Editing a minibinder against a RimI-like acetylase

The target is a ribosomal protein S18 acetylase RimI-like enzyme from Blastococcus.

Target sequence: MISPRPARGPDAGVLHALREQRARWMTDAGIRQWRPGEVGVGEVEAQVAAGEWHVLEAGDRLVAGLRLLWSDAVVWGDVPGDAAYVHGLVVDPAHAGAGIGAALLAWAAATAAGAGRSRLRLDCVESNPRLRRYYRDRGFTEVGRRVFDSGWDPVVLLEKGLGKGAAAS

Starting binder sequence: MEEEKREFVEKIKRLYGYHLSRFMSPEELQEYAERVWEKFVELGLPLEERSRFIRREVEKFLKKKYGEKGNAVLFN

Modelled complex:
């Protein structure tokens, strides 16, 4: 079973670089999701300090990471506290196709269920049909759409039921 | 009243304090939340709309701080 470790302060620079690499790749591929320079290293440092990031190493190299949050009111609003939220899932392109993303999502689901949560949630830009399909293939259901008055790109809201401990909804 | 204000202010801190604290001291966060309450009362909105109103106000604040990169920082 793939089991990422909590990120530590020294990981922030490497995580930031990995995320910037993926943002550049997405931009070069015409994928409208992440853009270079949108997230500063200071933001990643704060996220690590808050305990959000979990990282996977291959040898001495950091090859993937994700953030696991326990609330996400900016996107999901004031909703019951029975979910966990995934953000920032990033995999080194050199390890793409090895199932690391799916394994990290499975780890996040197991961790959320172990903490008594009945749902795992995430979002992705509405205009990225490949990513929407990716999540659907991994058991997520599109349960909503969020349009922002701010003009940020609309996102679809996705949710996966976690069986044991499921709240009556 | 004072109880409704306190609950409103605490809701902002509970739901959004993580993100807002990137830009505000605890004292500034208290002041911000009180200003949001004052605007809510001034507009005459019913209490059942407080969560929607708070979310919109916080989104405006975060939009000013993050601009176009809000998608990348806040939710993806």
């Amino acid at each position: 079973m793939i089991s990422p470790r909590p990120a530590r302060g020294p990981d922030a620079g490497v995580l930031h670089a990995l995320r910037e690499q993926r943002a550049r790749w997405m931009t070069d591929a015409g994928i409208r999701q992440w853009r270079p320079g949108e997230v500063g290293v200071g933001e990643v440092e704060a996220q690590v300090a808050a305990g959000e990031w979990h990282v996977l190493e291959a040898g001495d190299r950091l090859v993937a990471g994700l953030r696991l949050l326990w609330s996400d009111a900016v996107v999901w609003g004031d909703v019951p506290g029975d979910a966990a939220y995934v953000h920032g899932l990033v995999v080194d392109p050199a390890h793409a196709g090895a199932g690391i993303g799916a394994a990290l999502l499975a780890w996040a689901a197991a961790t959320a269920a172990g903490a008594g949560r009945s749902r795992l949630r995430l979002d992705c830009v509405e205009s990225n049909p490949r990513l929407r399909r990716y999540y659907r293939d991994r058991g997520f259901t599109e349960v909503g759409r969020r349009v922002f008055d701010s003009g940020w790109d609309p996102v679809v809201l996705l949710e996966k039921g976690l069986g044991k401990g499921a709240a009556a909804s | 009243m004072e109880e409704e204000k306190r609950e409103f202010v605490e809701k902002i801190k509970r739901l959004y304090g993580y993100h807002l604290s990137r830009f505000m001291s605890p004292e500034e966060l208290q002041e911000y939340a009180e200003r949001v309450w004052e605007k809510f009362v001034e507009l005459g909105l019913p209490l059942e709309e407080r969560s929607r109103f708070i979310r919109r106000e916080v989104e405006k604040f975060l939009k000013k701080k993050y601009g176009e990169k809000g998608n990348a920082v806040l939710f993806n």

All structures and binding outcomes described here come from computational prediction, and none has been measured.

The first design changes L to Q at position 62, in the binder's third helix, where the leucine rests against target V74. The edit is predicted to destabilize the complex greatly, and the starting sequence remains the parent, the best design so far. No reliable binding mode emerges for the variant. A polar amide is probably a poor substitute for a hydrocarbon side chain beside a valine.

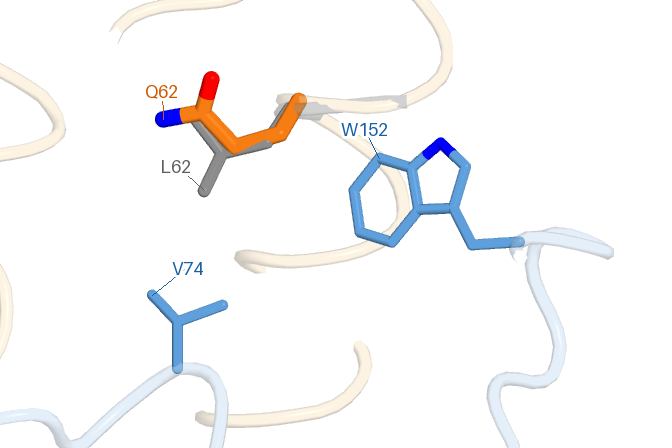
L to Q at position 62, laid onto the parent's pose near target V74 and W152, with the old side chain gray, the new one orange and target residues blue. In every panel, a dashed line is a polar contact in that particular model; the text follows the consensus of the predictions, so the two can differ.

The next design changes F to M at position 75, in the binder's C-terminal tail. The phenylalanine lies against target V75, F148, W152 and V155, and its backbone hydrogen bonds to target H87. The result is a large predicted gain, and this design becomes the parent. Methionine keeps all four nonpolar partners without the H87 bond, while binder N76 acquires hydrogen bonds to target Q33 and G88. A flexible side chain may fit this hydrophobic pocket more easily than a rigid ring, letting the tail settle.

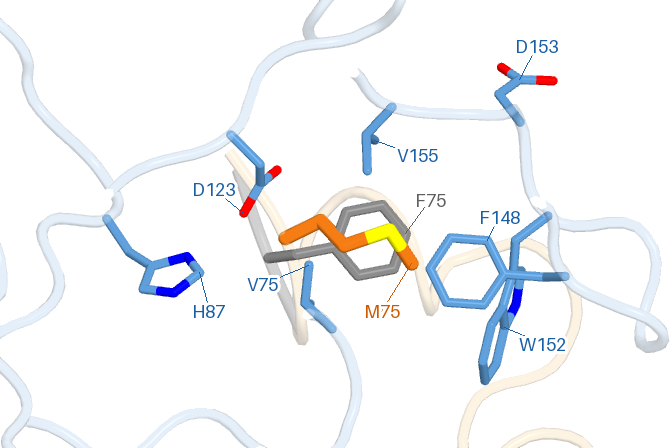
F to M at position 75, with target V75, H87, F148, W152 and V155.

Two edits follow together: I to V at position 12, in the first helix, and N to Q at position 71, in the fourth. I12 has no persistent target contact, whereas N71 touches target W152 and D153 and hydrogen bonds to the D153 backbone. The pair is predicted to stabilize the complex, and both edits are carried forward. Q71 repeats the asparagine's interactions and V12 still has no regular partner, so the contacts neither explain the gain nor assign it to one edit.

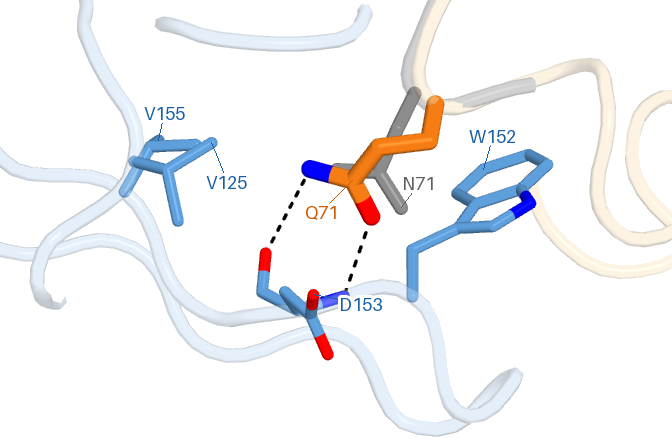
N to Q at position 71, with target V125, W152, D153 and V155.

Another design combines R to W at position 55, R to W at position 56 and N to Y at position 76. In the third helix, R55 lies against the like-charged target R146 and R56 forms a salt bridge with target D149; the terminal N76 bonds through its backbone to target D123. A large predicted loss follows, and the parent stands. The variant cannot be placed on the target with confidence. Three bulky rings may be hard to fit among these charged residues, though their effects cannot be separated.

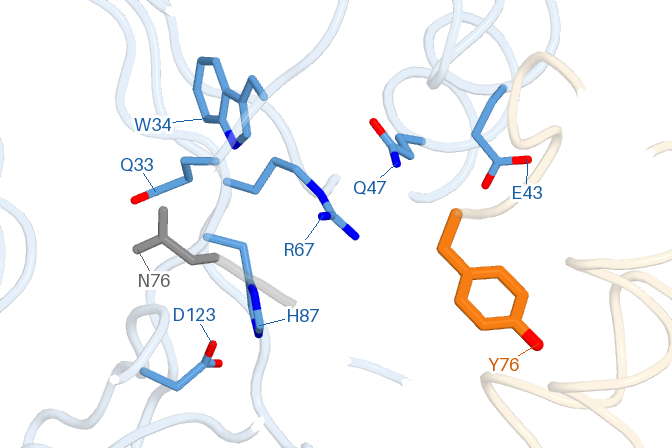
N to Y at position 76, laid onto the parent's pose, with target residues including Q33, W34, H87 and D123.

In the fourth helix, one design makes E to D at position 68, K to R at position 69 and A to G at position 72. E68 only grazes target G151 and W152, K69 and A72 both touch target E38, and the A72 backbone bonds to target R19. Together the edits give a predicted gain and enter the parent. R69 hydrogen bonds to the E38 backbone and forms a salt bridge with target E43, while D68 and G72 make only marginal contact. Arginine's ability to donate several hydrogen bonds plausibly suits this acidic patch, but this design does not isolate it.

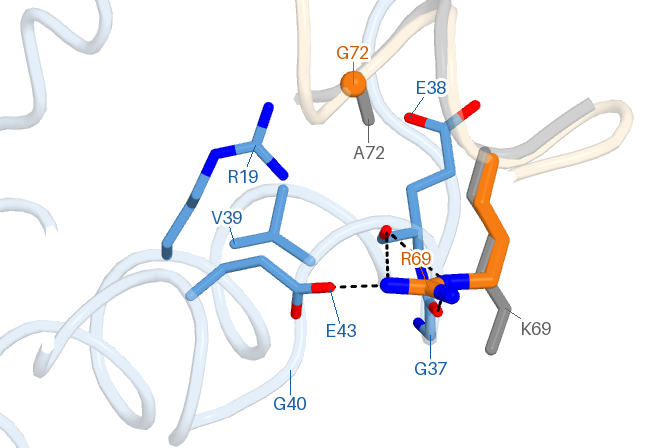
K to R at position 69 and A to G at position 72, with target residues including R19, E38, V39 and E43.

A single edit, R to K at position 56, replaces the binder's salt-bridge partner for target D149. Predicted stability is essentially unchanged, and the parent keeps its arginine. Lysine forms the same bridge, suggesting that either positive side chain serves here.

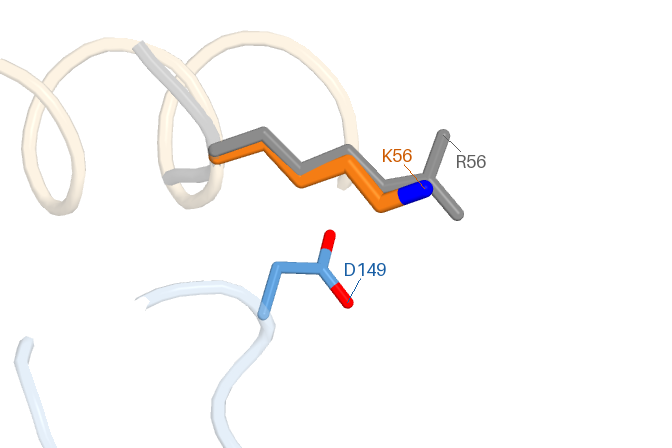
R to K at position 56, with target D149.

Next comes Q to K at position 71, where the glutamine touches target W152 and D153 and bonds to the D153 backbone. The prediction shows no appreciable difference, so Q71 stays. Lysine retains both neighbors and trades that bond for one to the target Q33 backbone and a salt bridge with target E38. Binder N76 meanwhile loses some hydrogen bonds and gains others, and the exchanges appear to cancel.

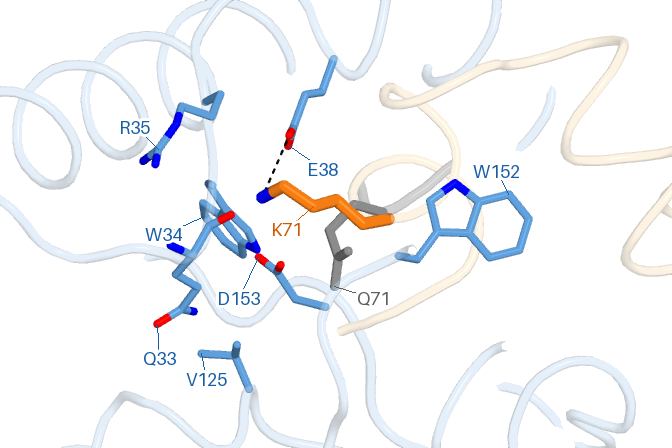
Q to K at position 71, with target residues including Q33, E38, W152 and D153.

The following design pairs S to D at position 51 with L to Y at position 74. S51, in the third helix, hydrogen bonds to target D78, and L74, in the fourth, sits against target V74 and W152. This combination is predicted to destabilize the complex severely and is dropped. D51 puts a negative charge beside D78 in place of the hydrogen bond. Y74 keeps the leucine's partners, but binder E59 and K63 lose their packing with W152. Charge repulsion and crowding by the larger ring could both contribute.

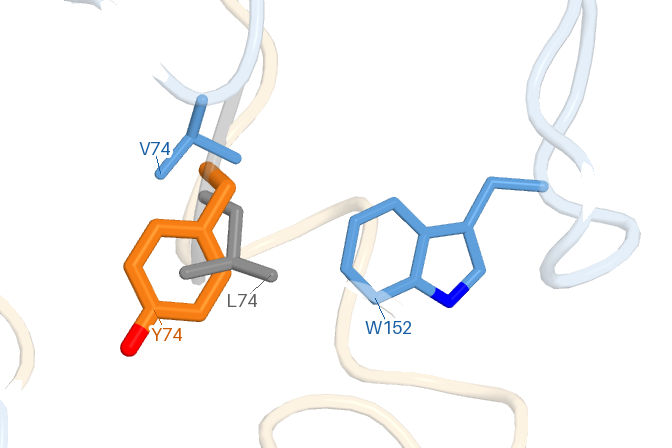
L to Y at position 74, with target V74 and W152.

Within the third helix, R to D at position 55 is tried with L to Y at position 62. R55 adjoins target R146, and L62 contacts target V74. The predicted loss is large, leaving the parent as it is. No dependable pose is found, even though aspartate might be expected to complement R146. Since glutamine alone at position 62 also brings a large predicted loss, replacing the leucine is a plausible cause, but the aspartate may share responsibility.

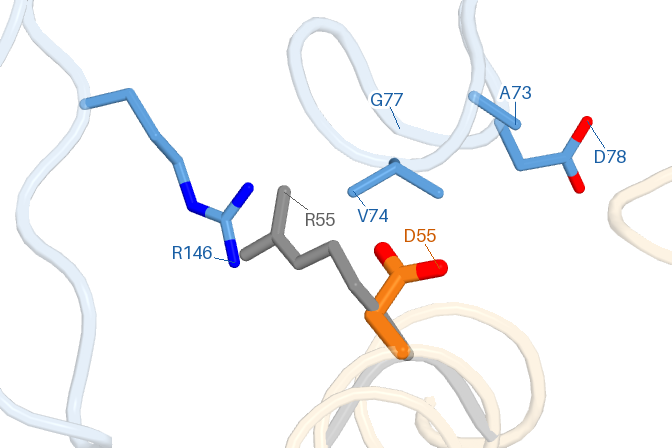
R to D at position 55, laid onto the parent's pose, with target residues including D78 and R146.

In the first helix, H to I at position 19 replaces a histidine that leans on target V74. This edit is predicted to stabilize the complex, and it joins the parent. Isoleucine itself only brushes V74. The neighboring binder Y18, however, gives up its hydrogen bond to target E52, meets target S71 and D72, and bonds to the target A73 backbone. The benefit may therefore be indirect, with the nonpolar side chain letting the helix sit better against this stretch of the target.

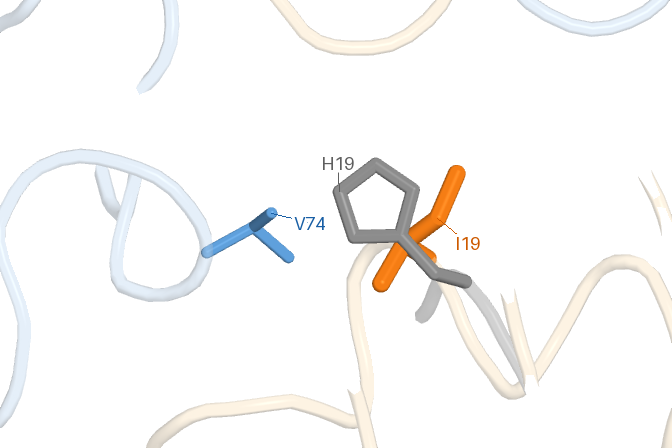
H to I at position 19, with target V74.

The next design carries Y to M at position 16, M to L at position 75 and N to Y at position 76. Y16 covers target A73 and V74, M75 contacts target D123, F148, W152 and V155, and N76 hydrogen bonds with target Q33, H87, G88, D123 and Y135. The outcome is a large predicted loss, and none of the edits is kept. M16 preserves the tyrosine's contacts, but L75 retains only F148. Y76 lies against target Q33, W34, C124 and V125, keeping just the backbone bonds to G88 and D123. A poorer fit of the tail seems likely, although no single edit can be blamed.

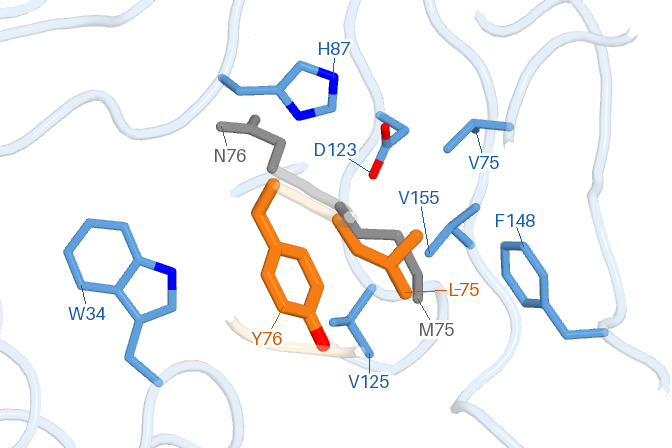
N to Y at position 76 and M to L at position 75, with target residues including W34, H87, D123 and F148.

A further design makes G to Y at position 72, where the glycine is in only faint contact with target R19, E38 and V39. The complex is predicted to be about as stable as before, and glycine is retained. Tyrosine spreads over target Q33, W34, R35 and E38 and bonds through its backbone to R19, while binder V73 loses target V39. The site evidently has room for a ring, but the added contact brings no net predicted benefit.

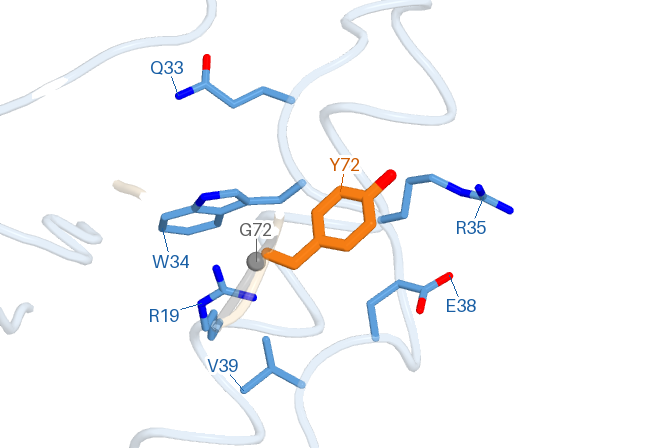
G to Y at position 72, with target R19, Q33, W34, R35, E38 and V39.

Three edits then alter the first helix: K to E at position 11, L to M at position 15 and I to L at position 19. K11 forms a salt bridge with target D78, L15 touches target A73 and D78 and bonds through its backbone to target S71, and I19 skims target V74. The set is predicted to destabilize the complex greatly, so the parent is unchanged. The variant has no well-defined placement. Reversing the charge facing D78 is the most obvious suspect, though the two milder edits are not tested separately.

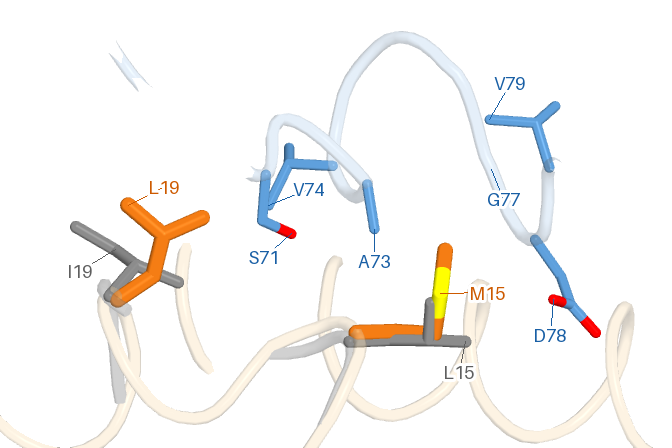
L to M at position 15 and I to L at position 19, laid onto the parent's pose, with target residues including S71, A73, V74 and D78.

R to A at position 69 shortens a side chain that, in the current parent, lies along target E38 and hydrogen bonds to its backbone. A predicted loss results, and arginine stays. Alanine still touches E38 but lacks the bond and the positive charge, and the tail's contacts also shift. This supports the inference that arginine contributes at this acidic patch.

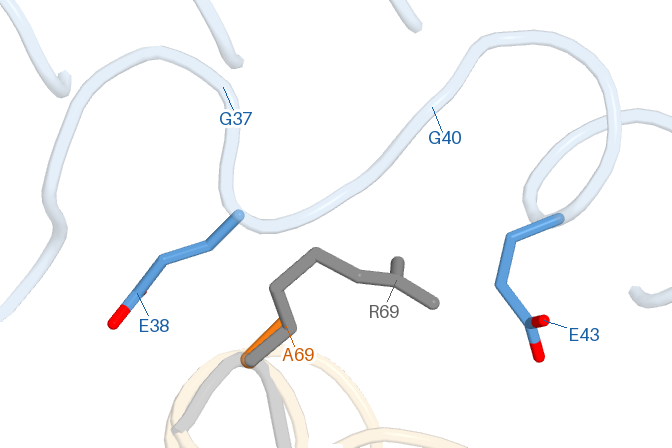
R to A at position 69, with target G37, E38, G40 and E43.

V to I at position 73 enlarges a fourth-helix residue that contacts target V39 and E43. The edit is neutral in the prediction and is not adopted. Isoleucine has the same partners, while binder M75 gains a backbone bond to target H87 and binder Y66 loses its bond to E43. Either branched hydrophobic residue seems adequate.

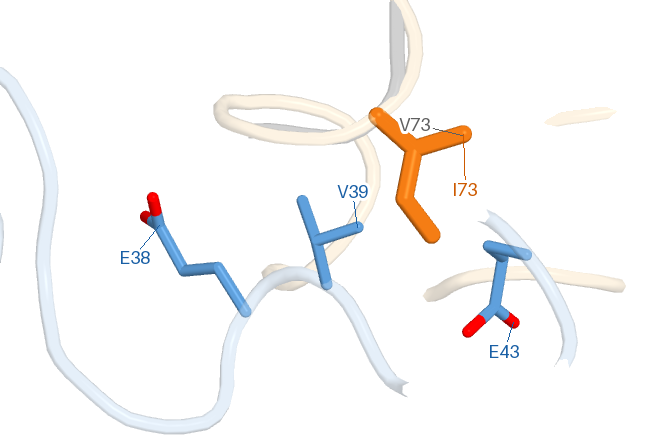
V to I at position 73, with target E38, V39 and E43.

Another design joins S to D at position 51 with R to M at position 55, replacing the serine bonded to target D78 and the arginine beside target R146. The pair is predicted to destabilize the complex and is set aside. M55 touches target G77 and R146 without the like-charge pairing, but D51 again faces the negative D78. That repulsion would fit both designs containing D51, although neither tests it alone.

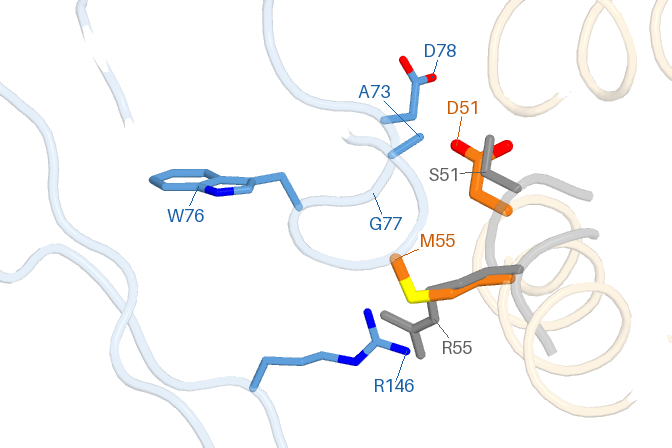
R to M at position 55 and S to D at position 51, with target residues including G77, D78 and R146.

L to I at position 15 is combined with L to Q at position 74. L15 meets target S71, A73 and D78, and L74 rests against target V74 and W152. A large predicted loss leaves the parent in place. I15 keeps only D78, Q74 makes only glancing contacts around target F148 and W152, and binder S51 loses its hold on D78. Weaker nonpolar packing at both edited sites may be responsible.

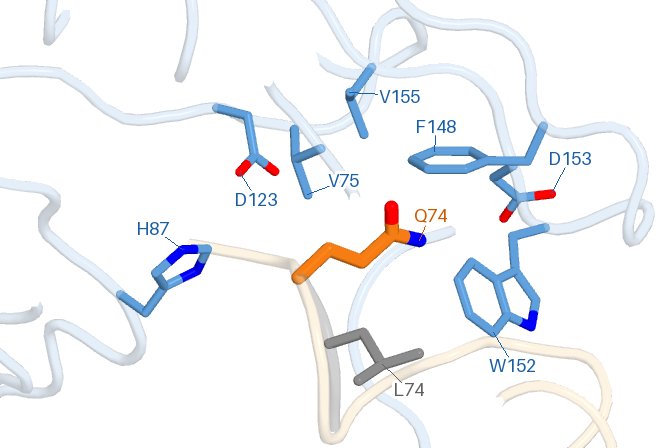
L to Q at position 74, with target residues including V75, F148, W152 and V155.

The best design overall is the parent established by H to I at position 19. It also carries V12, D68, R69, Q71, G72 and M75. Its modelled interface is confident, and it represents a large predicted gain over the start.

Final binder sequence: MEEEKREFVEKVKRLYGYILSRFMSPEELQEYAERVWEKFVELGLPLEERSRFIRREVEKFLKKKYGDRGQGVLMN

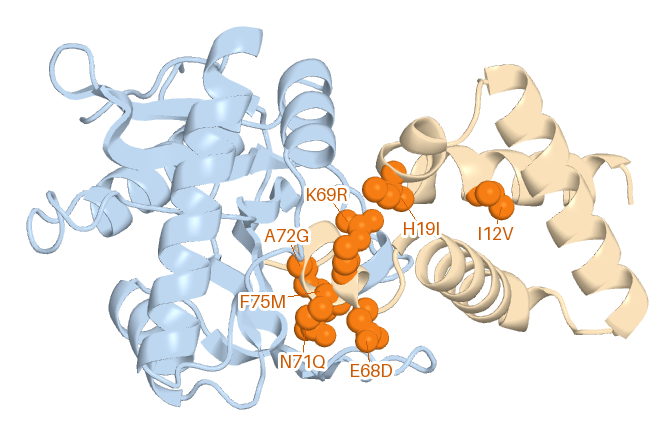
The final complex, with the target pale blue, the binder pale orange and side chains that differ from the start as orange spheres.

The predictions favor a binder that covers the target's nonpolar surface around A73, V74, F148 and W152 with well-fitted hydrophobic side chains. Single edits support methionine over phenylalanine at binder position 75, leucine over glutamine at 62 and isoleucine over histidine at 19. Binder L15, Y16 and L74 complete this surface, and N76 ties the tail down with hydrogen bonds, though the evidence for these comes only from contacts and combined edits.

Around that core, the predictions favor positive or hydrogen-bonding side chains facing the target's acids: arginine at binder position 69 by E38, arginine or lysine at 56 by D149, and probably K11 and S51 by D78. Binder E59 bridges to target R146 but is never edited. Positions 71, 72 and 73 tolerate the alternatives tried. Best avoided, on these predictions, are negative charges near target D78, polar or bulky replacements for binder L62 and L74, and tyrosine at position 76, bearing in mind that most of these are tested only alongside other edits.